The target is a STAS/SEC14 domain-containing protein from Flavobacteriaceae, and the sequence used here may be just one domain of it. The site is a largely helical surface bordered by loops, and the binder is an antibody Fv.

Target sequence: MPNKIEHTVYPEYIEITMYGTILPSVEKAEALQRWSKILDLCKKENRKKVLAVSHFEGVYQIDTSFNLVENAGKLGWDHSYKLALVVEDKERFLRLMFIETAMIQYGYEMKLFDKKRAAIKWLLE

Starting heavy and light chains: VH: EVQLVQSGGGLVQPGRSLRLSCTASGFTFSFGAVSWVRQAPGKGLEWVGFIRNKANSYTTEYAASVKGRFTISRDDSKSIAYLQMNSLKTEDTAVYYCTRRRIFNLYWGQGTLVTVSS VL: DVVMTQSPLSLPVTPGEPASISCRSSQSLLLSNGFSLLDWYLQKPGQSPQLLIYLASHRASGVPDRFSGSGSGTDFTLKISRVEAEDVGVYYCMQTTRPLRYTFGPGTKVDIK

Modelled complex:
């Protein structure tokens, strides 16, 4: 499945939907590029509340997500952003719980969800 | 190899000033915050303060015991963090560590002894 | 601020015997996702602190499996199943619920008797 990012702008948040297949040899570079593009869209649309919905296929290495956490500042992600990440795949959800925790320890506002409705509710609180 | 190399300590009289330096290598310094932690002789570890990175507007916070006397700054072009210590008191005598978080691990400098004594 | 306490403060041990160190926090360290934001550090004589355990129970890379962490919320334990001579030093628990504003326990000095 080809990599694709779709977005919809709402009055209080931006919805980003991500599709793709995880390729271990390039997954770190692709993750950085993807989140750089997401942040550019957030800036263009002037939205700091982000609903990200992930429909990736395959299993990724946890160090890819840690690399993304380390590089959040380089991408321009700061403490004014609020991120709700929706992942329905159970295995990826459990791995991303470490990333959720790491983001919180870096002082970012992020929460992981397995359902979009709950994510939107939290994002708009 | 991730390294935090410290300098600038020494013996000073109460009321005087010192500046400590913390030079980073082996990682991209500008992507994260730097924290300072101190350890008085024979005592435990005490958080001193931090400075956030540029993406977080270089904001700072300090422990109540040093607020108003200590200032944390950084020069990202040189990969150096600084701890400016003014109006030093004898209770500021400690080994001072700079730290940088990488995921769940704090990386620590080697420590710099500051002795404040008449 | 979150206050951290440790027990005992001094722990003389015989090599080969187990050791257990308790840590308590004045506030819950539990996140909604079930992780507790409690780390354990070892400071060997003359050295900077080194991470042993993160998120209450996860061993850091390179840490021998004789070290284990347990507990949740406000009460935590570090266990060493069989103490070795190289395990001498001061063990600190540290909370990370305040981003970048760490609070340490008073330390437990483990020494060979």
């Amino acid at each position: 499945m080809p990599n694709k990012i779709e977005h919809t702008v709402y009055p209080e948040y931006i919805e980003i939907t991500m599709y793709g297949t995880i390729l271990p040899s390039v997954e770190k570079a692709e993750a950085l590029q993807r989140w750089s593009k997401i942040l550019d869209l957030c800036k263009k649309e002037n939205r700091k509340k982000v609903l990200a919905v992930s429909h990736f296929e395959g299993v990724y290495q946890i160090d890819t997500s840690f690399n993304l956490v380390e590089n959040a500042g380089k991408l321009g992600w700061d403490h004014s952003y609020k991120l709700a990440l929706v992942v329905e795949d159970k295995e990826r959800f459990l791995r991303l719980m470490f990333i959720e925790t790491a983001m919180i320890q870096y002082g970012y506002e992020m929460k992981l969800f397995d359902k979009k409705r709950a994510a939107i509710k939290w994002l708009l609180e | 190899e991730v390294q935090l190399v410290q300098s600038g300590g020494g013996l000073v009289q109460p009321g005087r000033s010192l500046r400590l330096s913390c030079t980073a290598s082996g990682f991209t310094f500008s992507f994260g915050a730097v924290s300072w932690v101190r350890q008085a002789p024979g005592k435990g570890l005490e958080w001193v303060g931090f400075i956030r990175n540029k993406a977080n507007s270089y904001t700072t916070e300090y422990a109540a015991s040093v607020k108003g006397r200590f200032t944390i700054s950084r020069d990202d072009s040189k990969s150096i963090a600084y701890l400016q210590m003014n109006s030093l008191k004898t209770e500021d005598t400690a080994v001072y560590y700079c730290t940088r978080r990488r995921i769940f691990n704090l990386y620590w400098g080697q420590g710099t002894l500051v002795t404040v004594s008449s | 601020d979150v206050v951290m306490t440790q027990s005992p403060l001094s722990l003389p041990v015989t090599p080969g015997e187990p050791a257990s160190i308790s840590c308590r926090s004045s506030q819950s360290l539990l996140l909604s996702n079930g992780f507790s934001l409690l780390d354990w550090y070892l400071q060997k004589p003359g050295q900077s602190p080194q991470l042993l355990i993160y998120l209450a129970s996860h061993r850091a890379s390179g840490v021998p499996d004789r070290f284990s962490g347990s507990g949740s919320g406000t009460d935590f334990t570090l266990k060493i199943s069989r103490v070795e001579a190289e395990d001498v030093g001061v063990y600190y628990c540290m909370q990370t619920t305040r981003p970048l504003r760490y609070t340490f326990g008073p330390g437990t000095k483990v020494d060979i008797k």

The site offers a hydrophobic patch around F66, V69 and F98, with polar E70, K74, H79, E100 and Q105 around it. Antibody residues are labelled heavy or light and numbered sequentially along each chain; unlabelled residues belong to the target.

Every structure and outcome here comes from a prediction model, with no experimental check. Each candidate adds script-chosen substitutions to the template, the best design so far.

## Candidate 1

Heavy R102H, heavy I103Q and light Y54S give a candidate far inferior by the score, with no reliable pose. In the template's CDR-H3, heavy I103 rests against F66 and V69, while heavy R102 only grazes the target. Light Y54, in the framework, has no steady contact. Polar glutamine may suit that greasy patch poorly, though the substitutions cannot be separated.

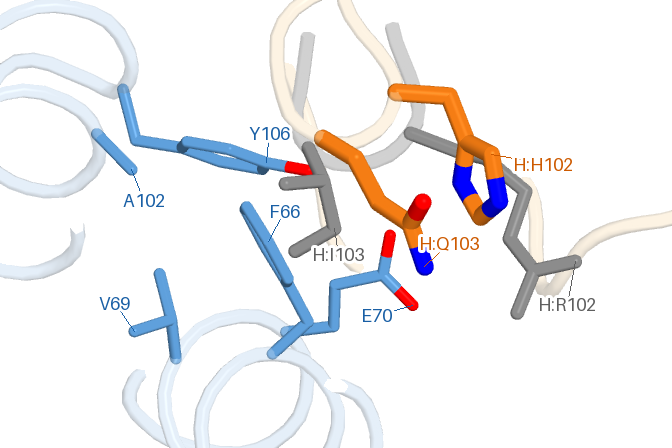
Heavy I103Q and R102H near target F66, V69, E70 and Y106, with old side chains gray, new ones orange and the target blue. In every panel, a dashed line is a polar contact in that particular model; the text follows the consensus of the predictions, so the two can differ.

## Candidate 2

With heavy R100N, light S32R and light L37Y, the modelled interface deteriorates sharply, and the model cannot place the antibody with confidence. Neutral asparagine cannot keep heavy R100's salt bridge to E70. In CDR-L1, arginine brings positive charge near K111, and tyrosine adds bulk where leucine meets Q105. Any of these could contribute.

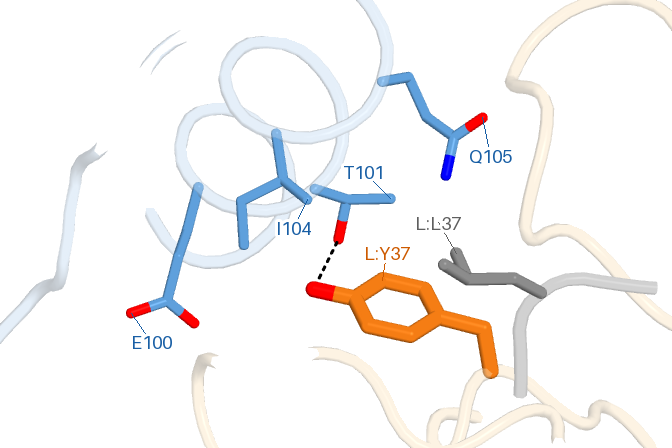
Light L37Y with target T101, I104 and Q105.

## Candidate 3

Heavy A55S with light Y54R is much inferior by the score and yields no trustworthy pose. Heavy A55, in CDR-H2, lies against G73, and serine adds only a hydroxyl. Light Y54 has no stable target contact to lose, so the contacts do not explain a drop this large.

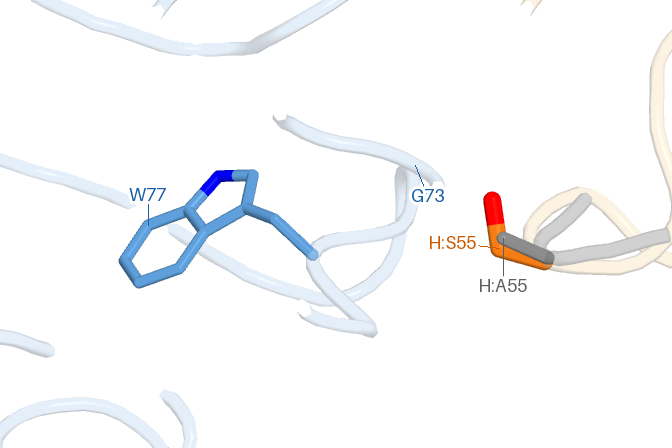
Heavy A55S, laid onto the earlier design's pose, beside target G73 and W77.

## Candidate 4

Combining heavy A55M, heavy I103V and light N33G makes the modelled interface deteriorate severely, leaving the pose uncertain. Glycine removes the light N33 amide that hydrogen-bonds to E100 and T101. Valine offers F66 and V69 less carbon, while methionine puts a long side chain beside G73. Lost bonds and looser packing are plausible causes.

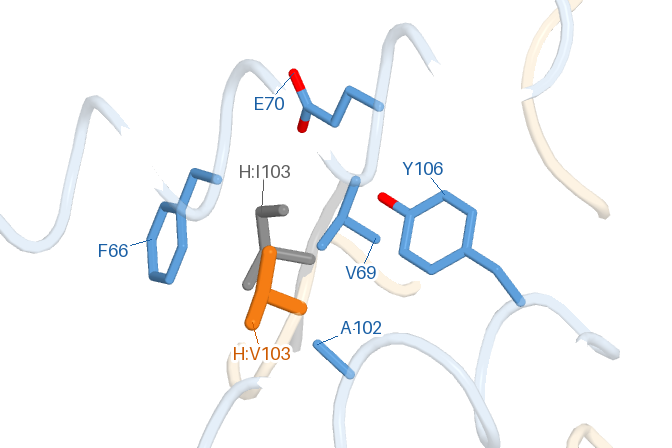
Heavy I103V near target F66, V69 and Y106.

## Candidate 5

Light L37F and light P99T score as far inferior, again without a dependable pose. In the template, light L37 contacts Q105, and light P99, in CDR-L3, sits against G107. A phenyl ring may fit less well than leucine, and losing proline may loosen the loop.

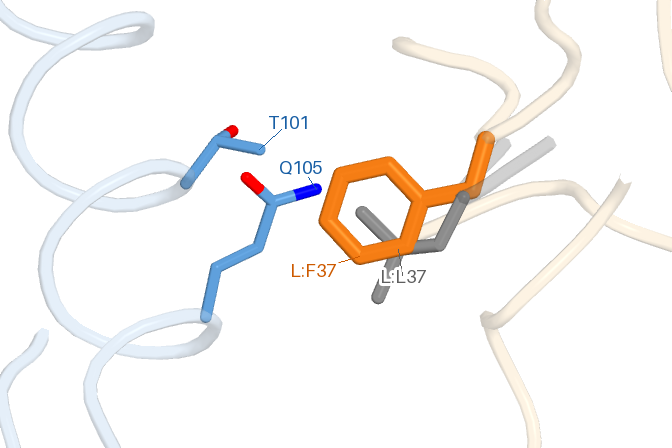
Light L37F beside target T101 and Q105.

## Candidate 6

With heavy F31Y, heavy A55I and light T96D, the modelled interface improves. In CDR-H1, tyrosine keeps phenylalanine's contacts with N71 and K74. Isoleucine reaches G76 and D78, where alanine met G73, and its branched shape may suit that target loop.

There are costs. Aspartate gives up threonine's hydrogen bond to Q105 and only brushes it. Heavy R52 loosens against H79, heavy N56 loses its bond to that side chain, and heavy F104 leaves Q105. No substitution can claim the gain alone, and all three enter the template.

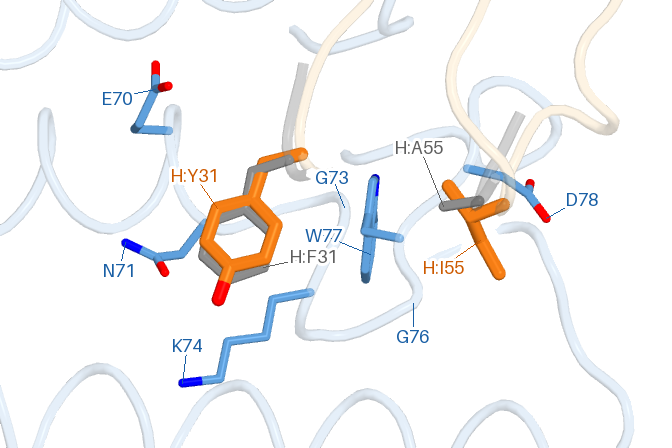
Heavy F31Y and A55I near target N71, G73, K74, G76 and D78.

## Candidate 7

Heavy Y31R, R52F and N56S leave the candidate greatly inferior by the score. The new arginine hydrogen-bonds to N71 but sits close to K74, where like charges may repel. Phenylalanine gains packing on H79. Serine also bonds to H79, yet loses asparagine's contact with D78 and its bond to the H79 backbone. New hydrogen bonds evidently do not guarantee a better design.

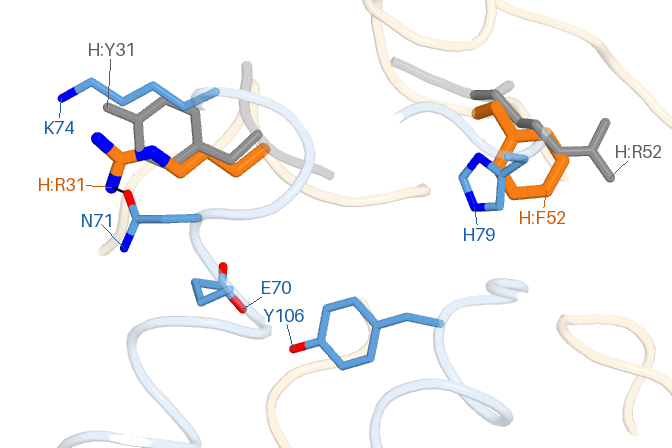
Heavy Y31R and R52F with target N71, K74 and H79.

## Candidate 8

The substitutions are heavy R52P and light N33H, and the modelled interface deteriorates so much that no convincing pose emerges. Heavy R52 has little contact to lose, but proline could distort CDR-H2. Histidine is polar, though its ring may not reproduce asparagine's bonds to E100 and T101.

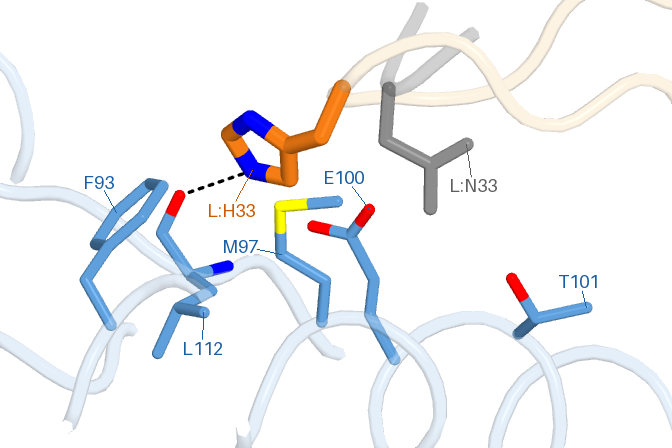
Light N33H near target M97, E100 and T101.

## Candidate 9

Heavy Y31F, light N33S and light P99A prove far inferior by the score, with the pose unresolved. Phenylalanine at heavy 31 has already contacted N71 and K74 in the starting design, so suspicion falls more on the light chain. Serine may be too short to bridge E100 and T101, and alanine removes the proline ring against G107.

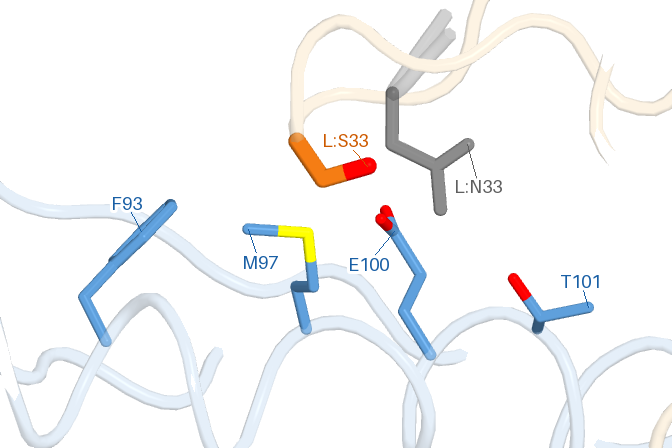
Light N33S beside target E100 and T101.

## Candidate 10

After heavy F104L and light D96Y, the modelled interface deteriorates badly and has no reliable pose. Heavy F104 nestles among F66, F98, T101 and A102, a space that leucine probably fills less well than a flat aromatic ring. Tyrosine may also be too bulky where light D96 skims Q105.

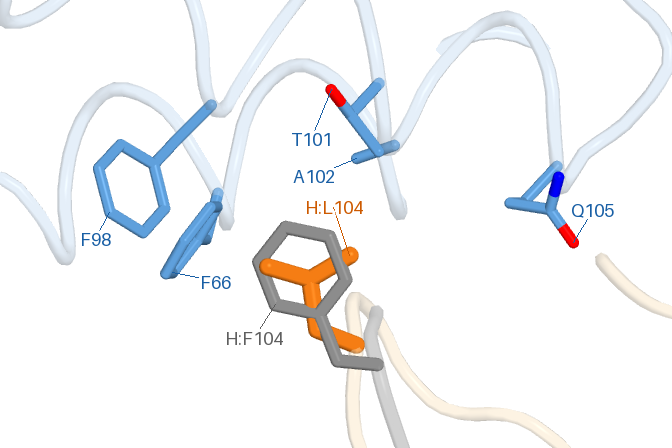
Heavy F104L among target F66, F98, T101 and A102.

## Candidate 11

Heavy R52L with light H58Y is superior by the score. Leucine packs against H79, which arginine only grazed in the template. In CDR-L2, tyrosine retains histidine's contact with F98 and offers a larger ring. Heavy I103 also gains packing and a backbone hydrogen bond with E70. Better nonpolar contact at these edges of the site may explain the result, and both substitutions are carried forward.

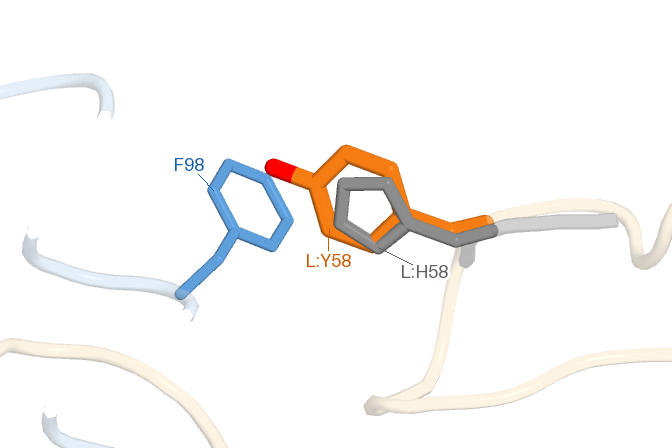
Light H58Y beside target F98.

## Candidate 12

Heavy R101K and I103G make the modelled interface deteriorate steeply. Lysine still touches Q105 but loses arginine's hydrogen bond to it, along with the packing and backbone bond to Y106. Glycine keeps its own backbone bond to Y106 while giving up F66, V69 and E70. Preserving charge and some backbone bonding appears insufficient without the side-chain packing.

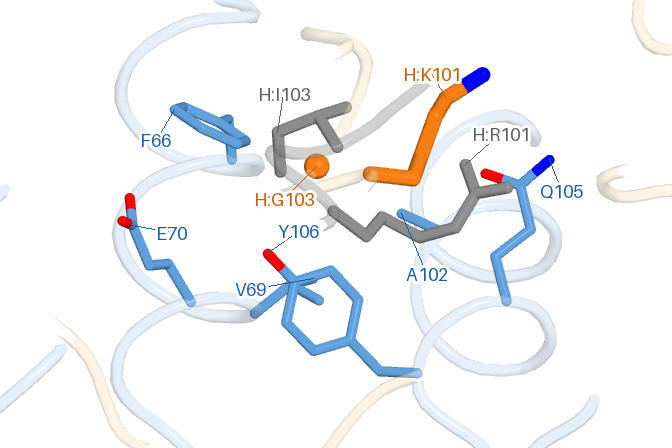
Heavy I103G and R101K near target F66, V69, Q105 and Y106.

## Candidate 13

Heavy Y31L, heavy R102S and light L37T together are far inferior by the score, and the pose is indeterminate. Each shrinks a contacting side chain: heavy Y31 against N71 and K74, heavy R102 now against E70, and light L37 against Q105. The combined loss of surface may be too much.

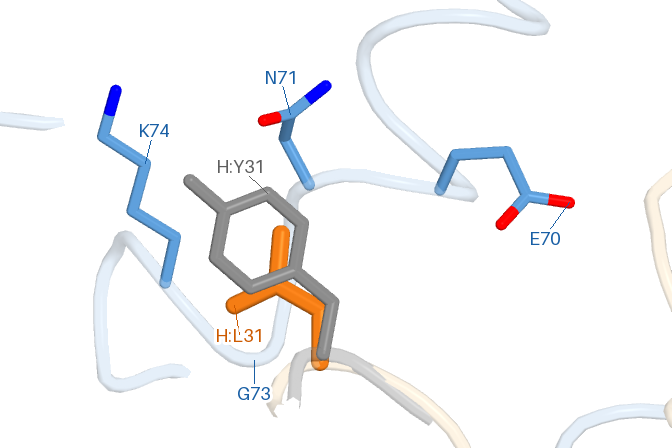
Heavy Y31L, laid onto the earlier design's pose, near target N71 and K74.

## Candidate 14

With heavy I103Y and F104V, the modelled interface deteriorates by a wide margin. Tyrosine contacts F66 and N67 but loses V69 and E70. Valine reaches only F66, abandoning F98, T101 and A102, and heavy R101 loses its backbone bond to Y106. The pair is still large plus small, but the patch seems to need the ring at heavy 104.

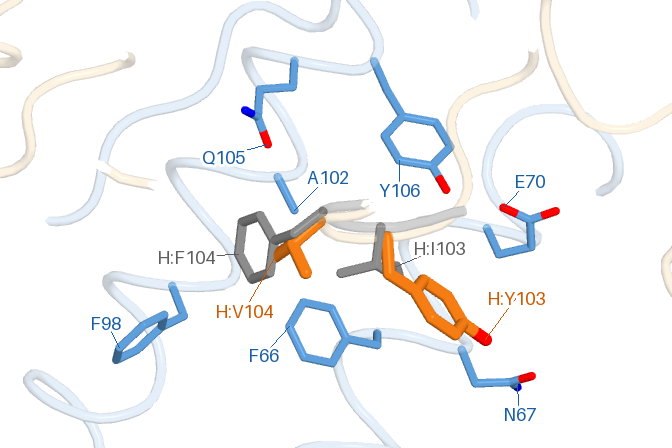
Heavy I103Y and F104V with target F66, N67, F98 and Y106.

## Candidate 15

Heavy T28D, light F35M and light L100F give a candidate that is superior by the score. Methionine keeps phenylalanine's contacts with M97 and F98 and also reaches T101, perhaps through its flexibility. Light F100 packs on Y106, which leucine only skimmed. Aspartate brings a complementary charge near K74, though contact is faint.

Elsewhere, heavy I103 trades E70 for packing on Y106, heavy Y31 gains G73, and light P99 gains Q105. Fuller coverage around Y106 is a plausible benefit. All three substitutions join the template.

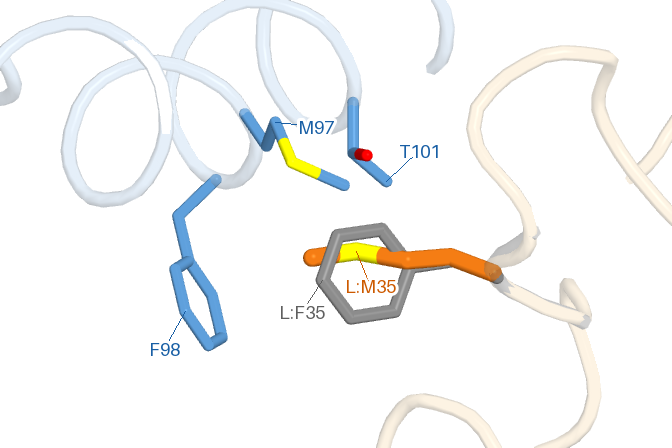
Light F35M with target M97, F98 and T101.

## Candidate 16

Heavy Y31I, heavy N56S and light P99R cause the modelled interface to deteriorate considerably. Isoleucine keeps K74 but swaps G73 for E70. Serine bonds to H79 without asparagine's packing or its bond to the target backbone, and arginine retains G107 but loses Q105. Heavy L52, I55 and R101 also slip from H79, G76 and Q105, respectively. A new salt bridge from heavy D28 to K74 apparently cannot offset these losses.

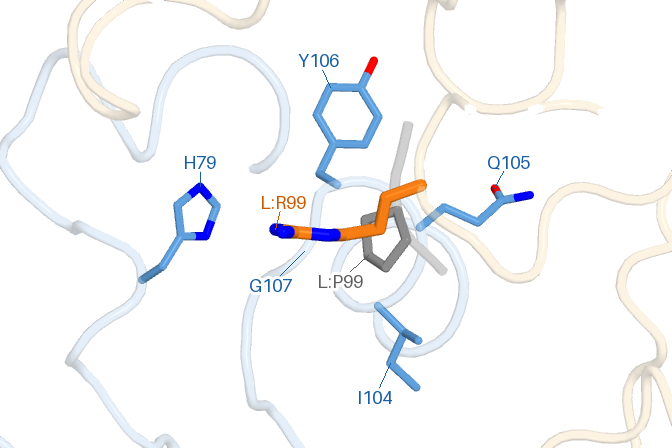
Light P99R near target Q105, Y106 and G107.

## Candidate 17

Heavy N56S, light S32T and light N33K are much inferior by the score, with no credible pose. The changes remove the asparagines that bond to the H79 backbone and to E100 and T101, while threonine alters a marginal contact with K111. Lysine could in principle pair with E100, but geometry may matter more here than charge.

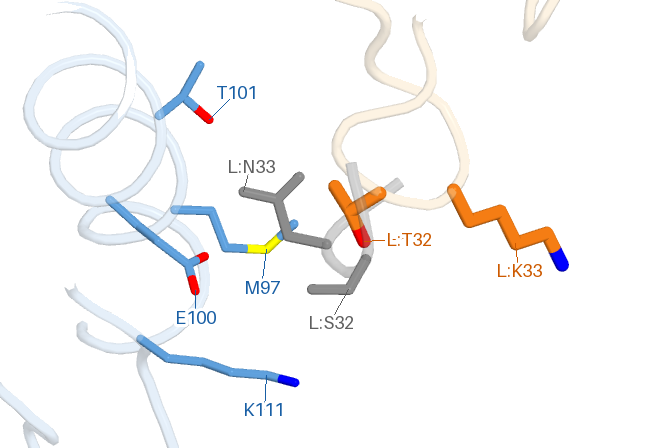
Light N33K and S32T, laid onto the earlier design's pose, near target E100, T101 and K111.

## What the target wants

The best design is candidate 15, far superior to the start by the score and with a confidently predicted interface. It carries heavy T28D, F31Y, R52L and A55I, plus light F35M, H58Y, T96D and L100F.

Final heavy and light chains: VH: EVQLVQSGGGLVQPGRSLRLSCTASGFDFSYGAVSWVRQAPGKGLEWVGFILNKINSYTTEYAASVKGRFTISRDDSKSIAYLQMNSLKTEDTAVYYCTRRRIFNLYWGQGTLVTVSS VL: DVVMTQSPLSLPVTPGEPASISCRSSQSLLLSNGMSLLDWYLQKPGQSPQLLIYLASYRASGVPDRFSGSGSGTDFTLKISRVEAEDVGVYYCMQDTRPFRYTFGPGTKVDIK

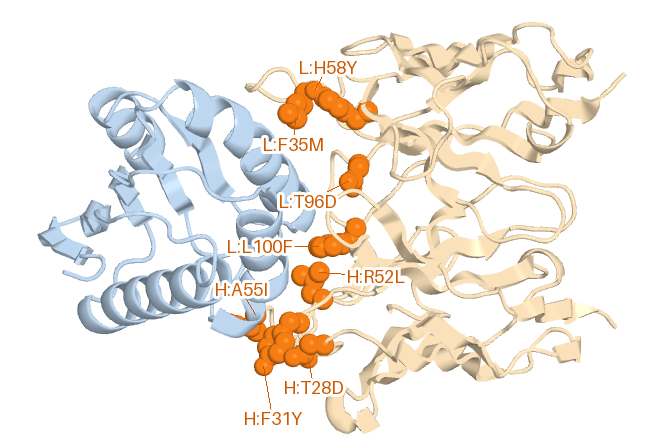
The whole final complex, target pale blue and binder pale orange, with side chains that differ from the start as orange spheres.

The predictions favor keeping CDR-H3 intact: branched, hydrophobic heavy I103 against F66, V69 and Y106, and aromatic heavy F104 between F66 and F98. Beside them, heavy R100 pairs with E70, and heavy R101 lies along Q105 and Y106.

They also favor precisely placed polar groups: light N33 at E100 and T101, heavy N56 at H79, and light D96, which hydrogen-bonds to Q105 in the final model. Light L31, L37, L55 and P99 supply compact nonpolar packing along the stretch from F98 to G107.

The gains come with changes around this core. The model prefers aromatics at heavy 31, light 58 and light 100, facing K74, F98 and Y106, and aliphatic side chains at heavy 52, heavy 55 and light 35, facing H79, G76 and M97.

The predictions argue against shrinking or reshaping heavy I103 and F104, replacing either bonding asparagine, changing light L37 or P99, or placing positive charge beside K74. Since every candidate changes several residues, these preferences are inferences from combinations, and no single substitution is shown to raise predicted affinity by itself.